Designing a nanobody against an anti-sigma factor antagonist

The site on this anti-sigma factor antagonist, a protein from the FCB group of bacteria, posed a problem of mixed chemistry. Its helices and loops placed hydrocarbon side chains beside acidic ones and exposed backbone, so a binder had to cover nonpolar surface without stranding polar groups. A model computed all the structures and binding effects described here, and none was measured.

Target sequence: MEIKEHKEGNIIILEPNGRLDTNTSDEFEAKLVGLTDEEELRLVIDLIHVDYISSAGLRVLLMAAKKLKIMNGSIVLCSMSNHIKEVFDIAGFTPIFSIEHSRDKAIESLR

Starting nanobody: QVQLVESGGGLVQAGDSLRLSCAASGRTESLYAMGWFRQAPGKERERVASIKTATGKTDYADSVKGRFTISRDNAKRTLYLQMNTLKPEDTAVYYCAALTFSMRSYWGQGTQVTVSS

The two are predicted to dock like this:
Amino acid sequence: MEIKEHKEGNIIILEPNGRLDTNTSDEFEAKLVGLTDEEELRLVIDLIHVDYISSAGLRVLLMAAKKLKIMNGSIVLCSMSNHIKEVFDIAGFTPIFSIEHSRDKAIESLR
Amino acid sequence: QVQLVESGGGLVQAGDSLRLSCAASGRTESLYAMGWFRQAPGKERERVASIKTATGKTDYADSVKGRFTISRDNAKRTLYLQMNTLKPEDTAVYYCAALTFSMRSYWGQGTQVTVSS
């Protein structure tokens, strides 16, 4: 999967493209672990081009949120489709994450 | 491939209790999570409670914590919502929802709960 990366101040913005599923979750996890190992601790995950998340993809996001919390960092998800929102709501994930409607709001929430 | 049918709604007085049931049929072995949602007139549908099928881990909206309990009887393929100390603001259509391991969602038709003061 393609993952676009941008840095704005001390915030890293990741924009994965496509599906967060069993086939792509290991690559996405490796990217997140790499960033946290390099002490990039303020992350925005822009889901604008993600139309599907599997249970494997959900576990990667949960791992990243837990790791960043331990390291006193933050992760904000944004631009979720209606389907992704529904998945998060039924699975009980919504209250675990910081979620913003747009990338701009997600960045603002970390300033 | 999954059908959900809610029951147990009705008209009650503030302070009363109700138990909602959601009968699940079809390929229920593929379910990852289930939940209860509600929609009051003129408002968006909101999450009330959820449960993971494998672990039984639950989560609740702040407005219902301590009053509502979600549970599941795997043998009967039934999801429950025990609603205690009901308030007029709990008045809504309550929906059962399920999410499969392939992340496909299914919804019931809803059951009306009306709490009069």

Residues are numbered sequentially along each chain, rather than by an antibody convention, and every replacement was made in the binder. Initially, binder A33, F37, A97 and L99 gathered around target I90. Binder S105 and W107 hydrogen-bonded to target E86, while binder M103 lay against target Y52, S54, S55, L58 and V87.

Variant 1. With G35Q in CDR1 and D59E in CDR2, predicted affinity fell sharply. Binder G35 had made no steady contact, and D59 had only grazed target G92 and P95. The variant could not be placed reliably on the target. Glutamine may have needed room that glycine left empty, but the two effects could not be separated.

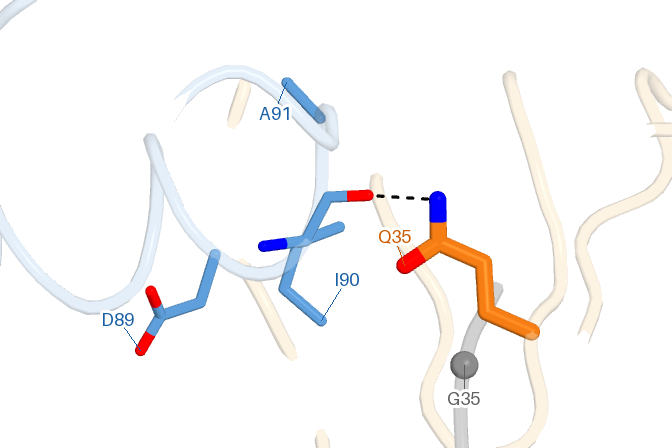
G35Q near target D89, I90 and A91, with the old side chain gray, the new one orange and target residues blue. Throughout, dashed lines are the polar contacts of just the one model drawn; some don't hold up in repeat predictions, and the text doesn't count them.

Variant 2. Carrying L99I in CDR3, the modelled complex appeared less stable than the running best, still the starting design. Leucine had rested against target V87 and I90, whereas isoleucine gave no dependable binding arrangement. The two are isomers, so the earlier branching of isoleucine probably suited this nonpolar patch less well.

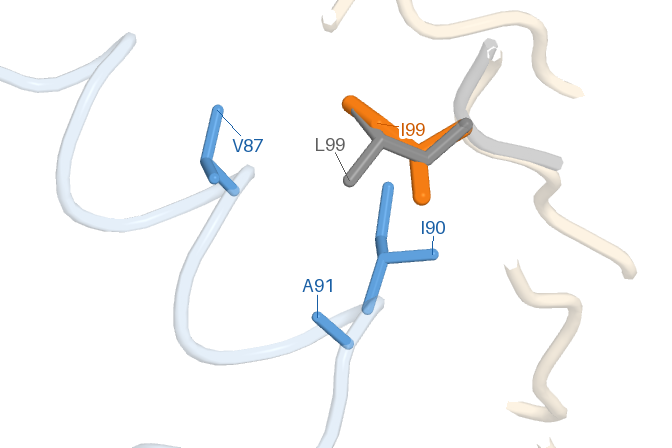
L99I with target V87, I90 and A91.

Variant 3. Once S50Y in CDR2 and F101Y in CDR3 were introduced, binding was expected to weaken. Binder S50 had skirted target D89 through G92, while F101 had no lasting contact. The model found no convincing orientation for the variant. A ring in place of the small serine may have crowded the interface, although F101Y could have contributed.

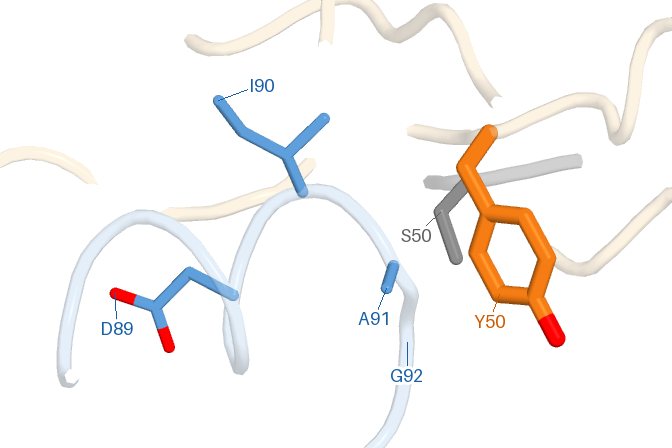
S50Y with target D89, I90, A91 and G92.

Variant 4. With K52L in CDR2, predicted affinity rose. Lysine had hydrogen-bonded to the backbone of target A91 and leaned on A91 and F93, whereas leucine retained only the packing on A91. Binder A33 now also reached A91, and the backbone of binder M103 bonded to target H83. Removing a charge from a nonpolar patch plausibly outweighed the lost hydrogen bond. This variant became the running best.

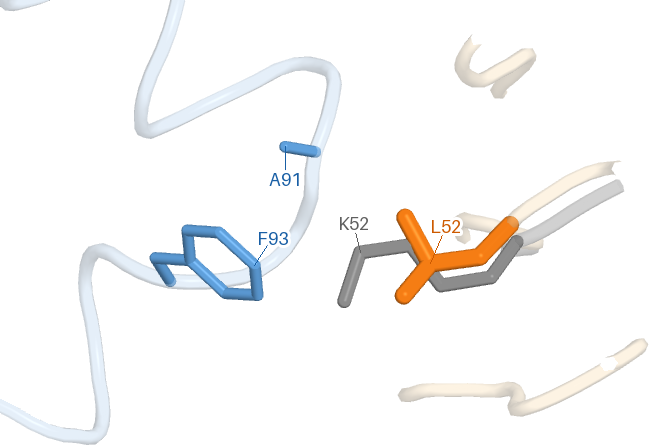
K52L with target A91 and F93.

Variant 5. Carrying S50P, the modelled complex appeared about as stable as the running best. Proline settled against target G92, which serine had only brushed. However, binder A33 and L52 left target A91, and binder M103 lost its bond to target H83. The gain and losses may have cancelled, and the replacement was not kept.

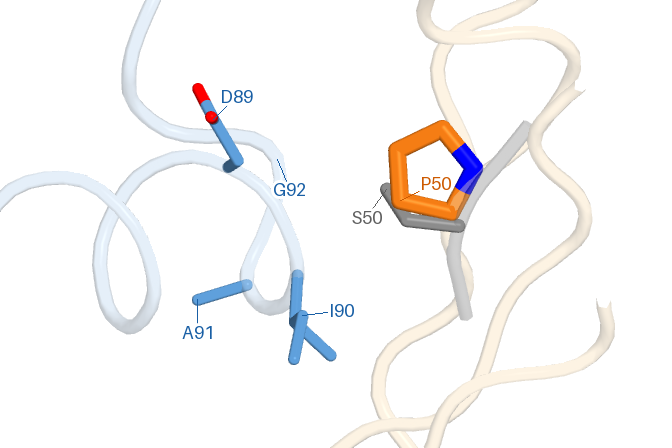
S50P with target D89, I90, A91 and G92.

Variant 6. Once S50R was introduced, binding was expected to weaken greatly. Unlike serine, arginine packed against target A91 and hydrogen-bonded to its backbone, but binder A33 and L52 lost their hold on that residue. The long, charged side chain seemed to gain its contacts at its neighbours' expense.

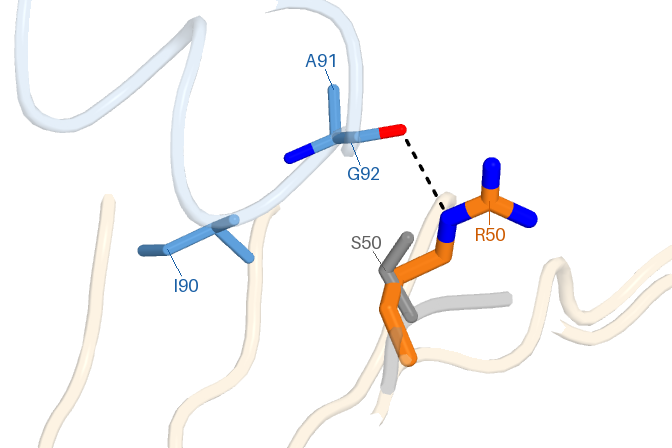
S50R with target I90, A91 and G92.

Variant 7. With M103G and S105P in CDR3, predicted affinity stayed about the same. Glycine gave up methionine's packing on target Y52, S54, S55 and V87, along with the backbone bond to H83. Proline could not reproduce serine's hydrogen bond to target E86, but lay against H83 and E86. Binder L52 left target A91, while the backbone of binder F101 gained hydrogen bonding to target S55, perhaps offsetting the losses. Neither replacement was retained.

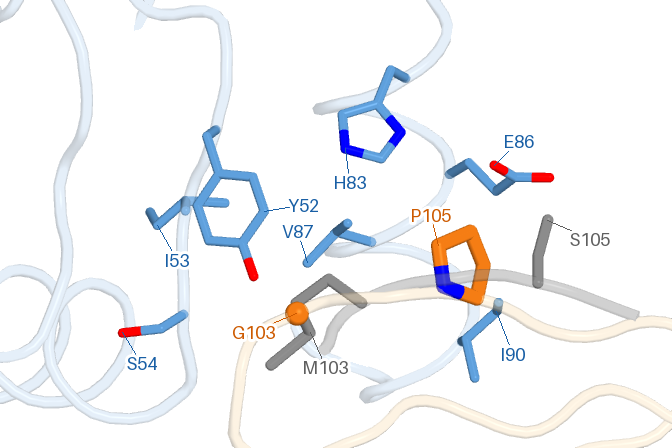
M103G and S105P with target Y52, I53, S54, H83, E86, V87 and I90.

Variant 8. Carrying T55S and K57A in CDR2, the modelled complex appeared roughly as stable as the running best. Neither binder position held the target before or after, which probably explained the tolerance. Binder S50 acquired hydrogen bonds to the backbone of target D89 and I90 without evident benefit, and the pair was not kept.

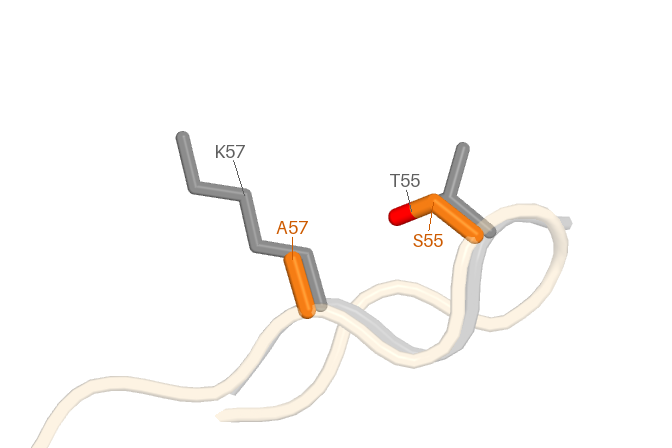
T55S and K57A, with no target residue close enough to be drawn.

Variant 9. Once D59N in CDR2 and S102G in CDR3 were introduced, binding was expected to strengthen. Asparagine, like aspartate, only grazed target G92 and P95. Binder S102 had made little contact with target Y52, but glycine hydrogen-bonded to it through the backbone, while binder M103 lost its bond to target H83. Removing a charge or freeing the loop could each have helped. Both replacements entered the running best alongside K52L.

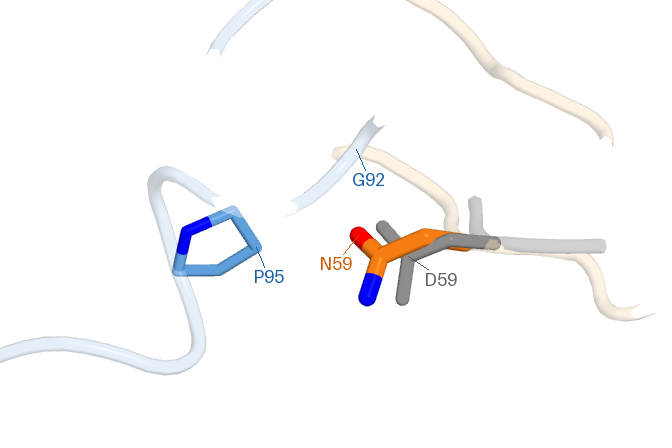
D59N with target G92 and P95.

Variant 10. With A33P in CDR1 and S50M, predicted affinity dropped steeply. Alanine had fitted against target I90 and A91, with serine lying loosely nearby, but the variant had no trustworthy bound position. Proline could have distorted the binder's backbone, or methionine could have overfilled the space.

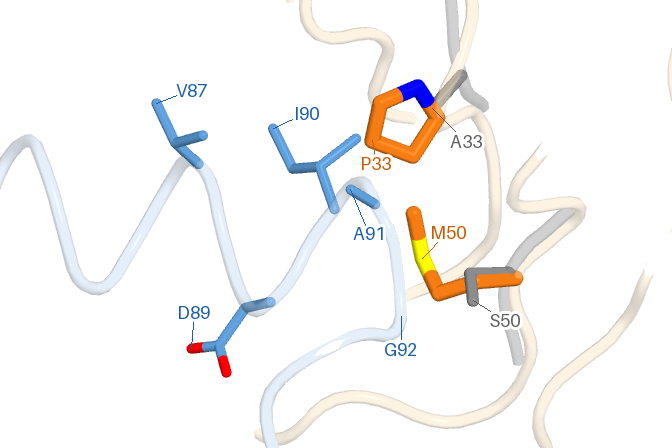
A33P and S50M, laid onto the earlier design's pose, with target V87, D89, I90, A91 and G92.

Variant 11. Carrying A33W, the modelled complex appeared far less stable than the running best. Alanine's packing on target I90 and A91 was lost, and no credible arrangement replaced it. A site that accommodated a methyl group probably had no room for an indole ring.

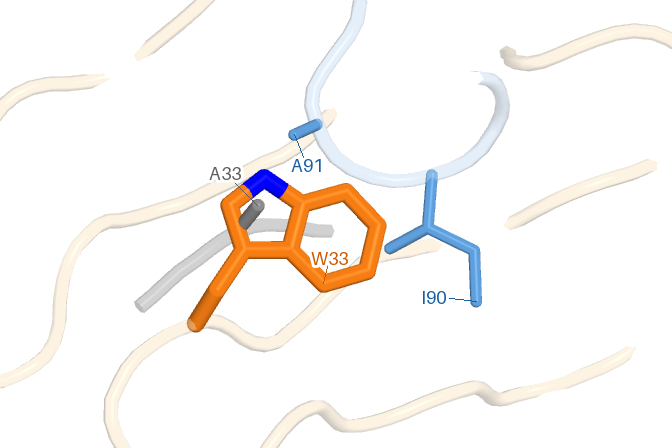
A33W with target I90 and A91.

Variant 12. Once S50P was introduced again, now alongside N59 and G102, binding was expected to strengthen. Proline again pressed on target G92, where serine had been loose. This time binder N59 also hydrogen-bonded to the G92 backbone, although binder R47 left target D89. Proline may have helped position the asparagine amide, which was absent in variant 5. This variant became the running best.

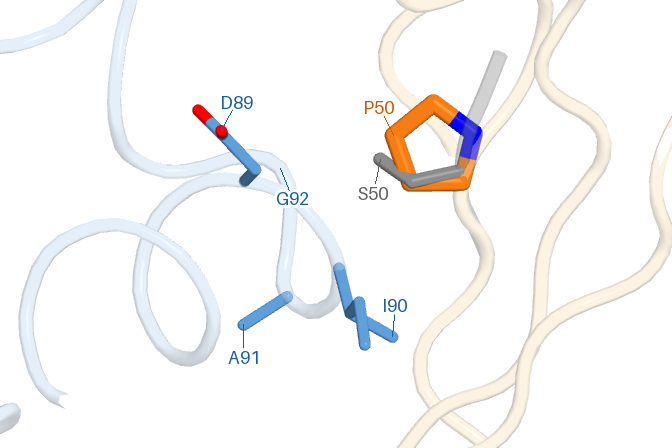
S50P with target D89, I90, A91 and G92.

Variant 13. With P50M, predicted affinity fell sharply. Methionine touched target A91 as well as G92, but binder N59 lost its bond to G92 and binder R47 slipped off target P95. As with arginine in variant 6, a long side chain here seemed to displace useful neighbouring contacts.

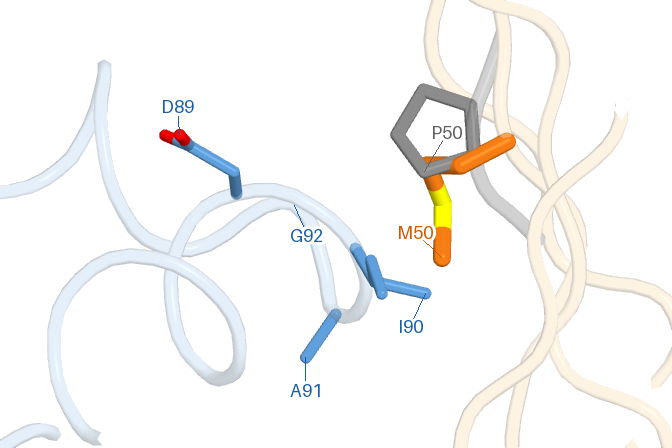
P50M with target D89, I90, A91 and G92.

Variant 14. Carrying F101L, the modelled complex appeared about as stable as the running best. Both side chains merely brushed target Y52, suggesting that the aromatic ring contributed little. Phenylalanine was retained.

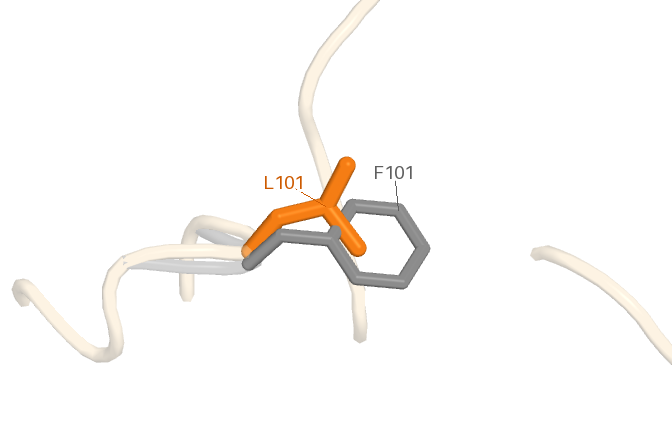
F101L, with no target residue close enough to be drawn.

Variant 15. Once M103F was introduced, binding was expected to weaken greatly. Phenylalanine kept the packing on target S54, S55 and V87, and exchanged Y52 for I53 and L58. Binder R45 gained a salt bridge to target E86, while binder Y32 lost contact with target S55. The rigid ring may have shifted the fit where flexible methionine or tiny glycine had not, although the contacts did not explain so large a decline.

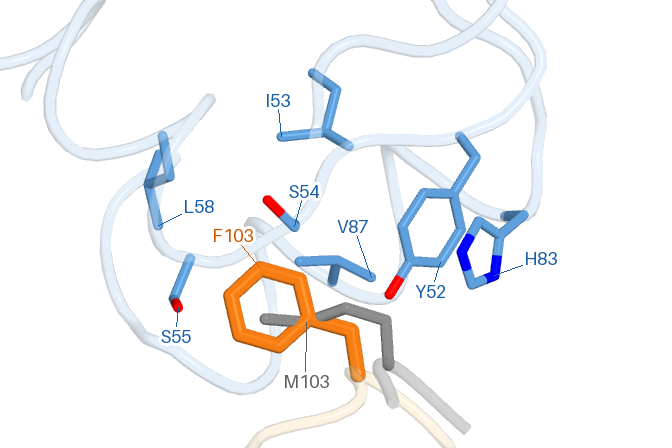
M103F with target Y52, I53, S54, S55, L58, H83 and V87.

Variant 16. With N59W, predicted affinity dropped steeply. Tryptophan spread over target G92, F93 and I96, and binder R47 formed a salt bridge with target D89, but asparagine's hydrogen bond to the G92 backbone was lost. This position apparently suited a small amide better than a broad ring.

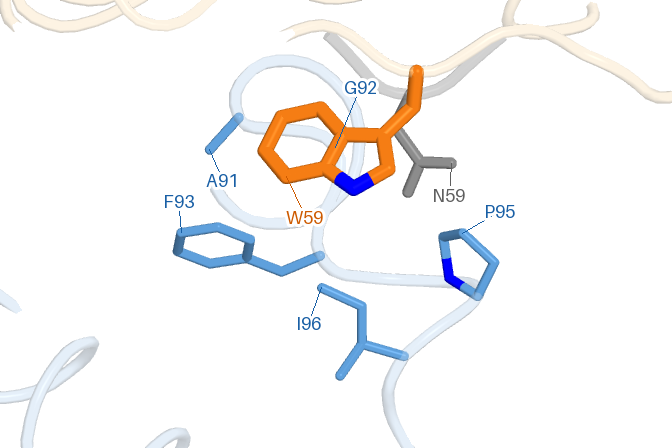
N59W with target A91, G92, F93, P95 and I96.

The best design overall was variant 12, carrying S50P, K52L, D59N and S102G. Its interface was modelled with confidence, and it was predicted to bind far better than the starting nanobody.

Final nanobody: QVQLVESGGGLVQAGDSLRLSCAASGRTESLYAMGWFRQAPGKERERVAPILTATGKTNYADSVKGRFTISRDNAKRTLYLQMNTLKPEDTAVYYCAALTFGMRSYWGQGTQVTVSS

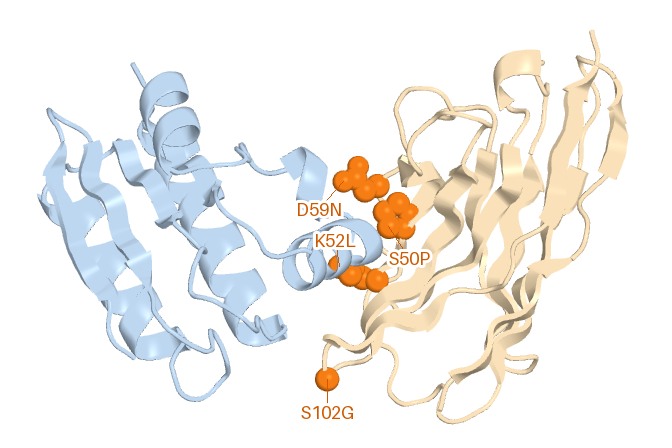
The final complex, with the target pale blue, the binder pale orange and the side chains that differ from the start as orange spheres.

The predictions favored a close nonpolar fit around target V87 and I90, supplied by binder A33, F37, A97, L99 and W107, with a small residue at 33 and leucine rather than isoleucine at 99. Along target G92 and F93, they favored compact proline at binder position 50, leucine in place of lysine at 52, and an amide at 59 to bond with the exposed backbone. Binder S105 and W107 offered hydrogen bonds to target E86, while binder Y32 and flexible M103 covered the surface around target S55. The serine and methionine were, however, replaceable together, and binder positions 55, 57 and 101 also tolerated the smaller residues tried.

The predictions argued chiefly against added bulk: long side chains at binder position 50, tryptophan at 33 or 59, and phenylalanine at 103. New packing or a new salt bridge was of little use when it came at the cost of the surrounding fit.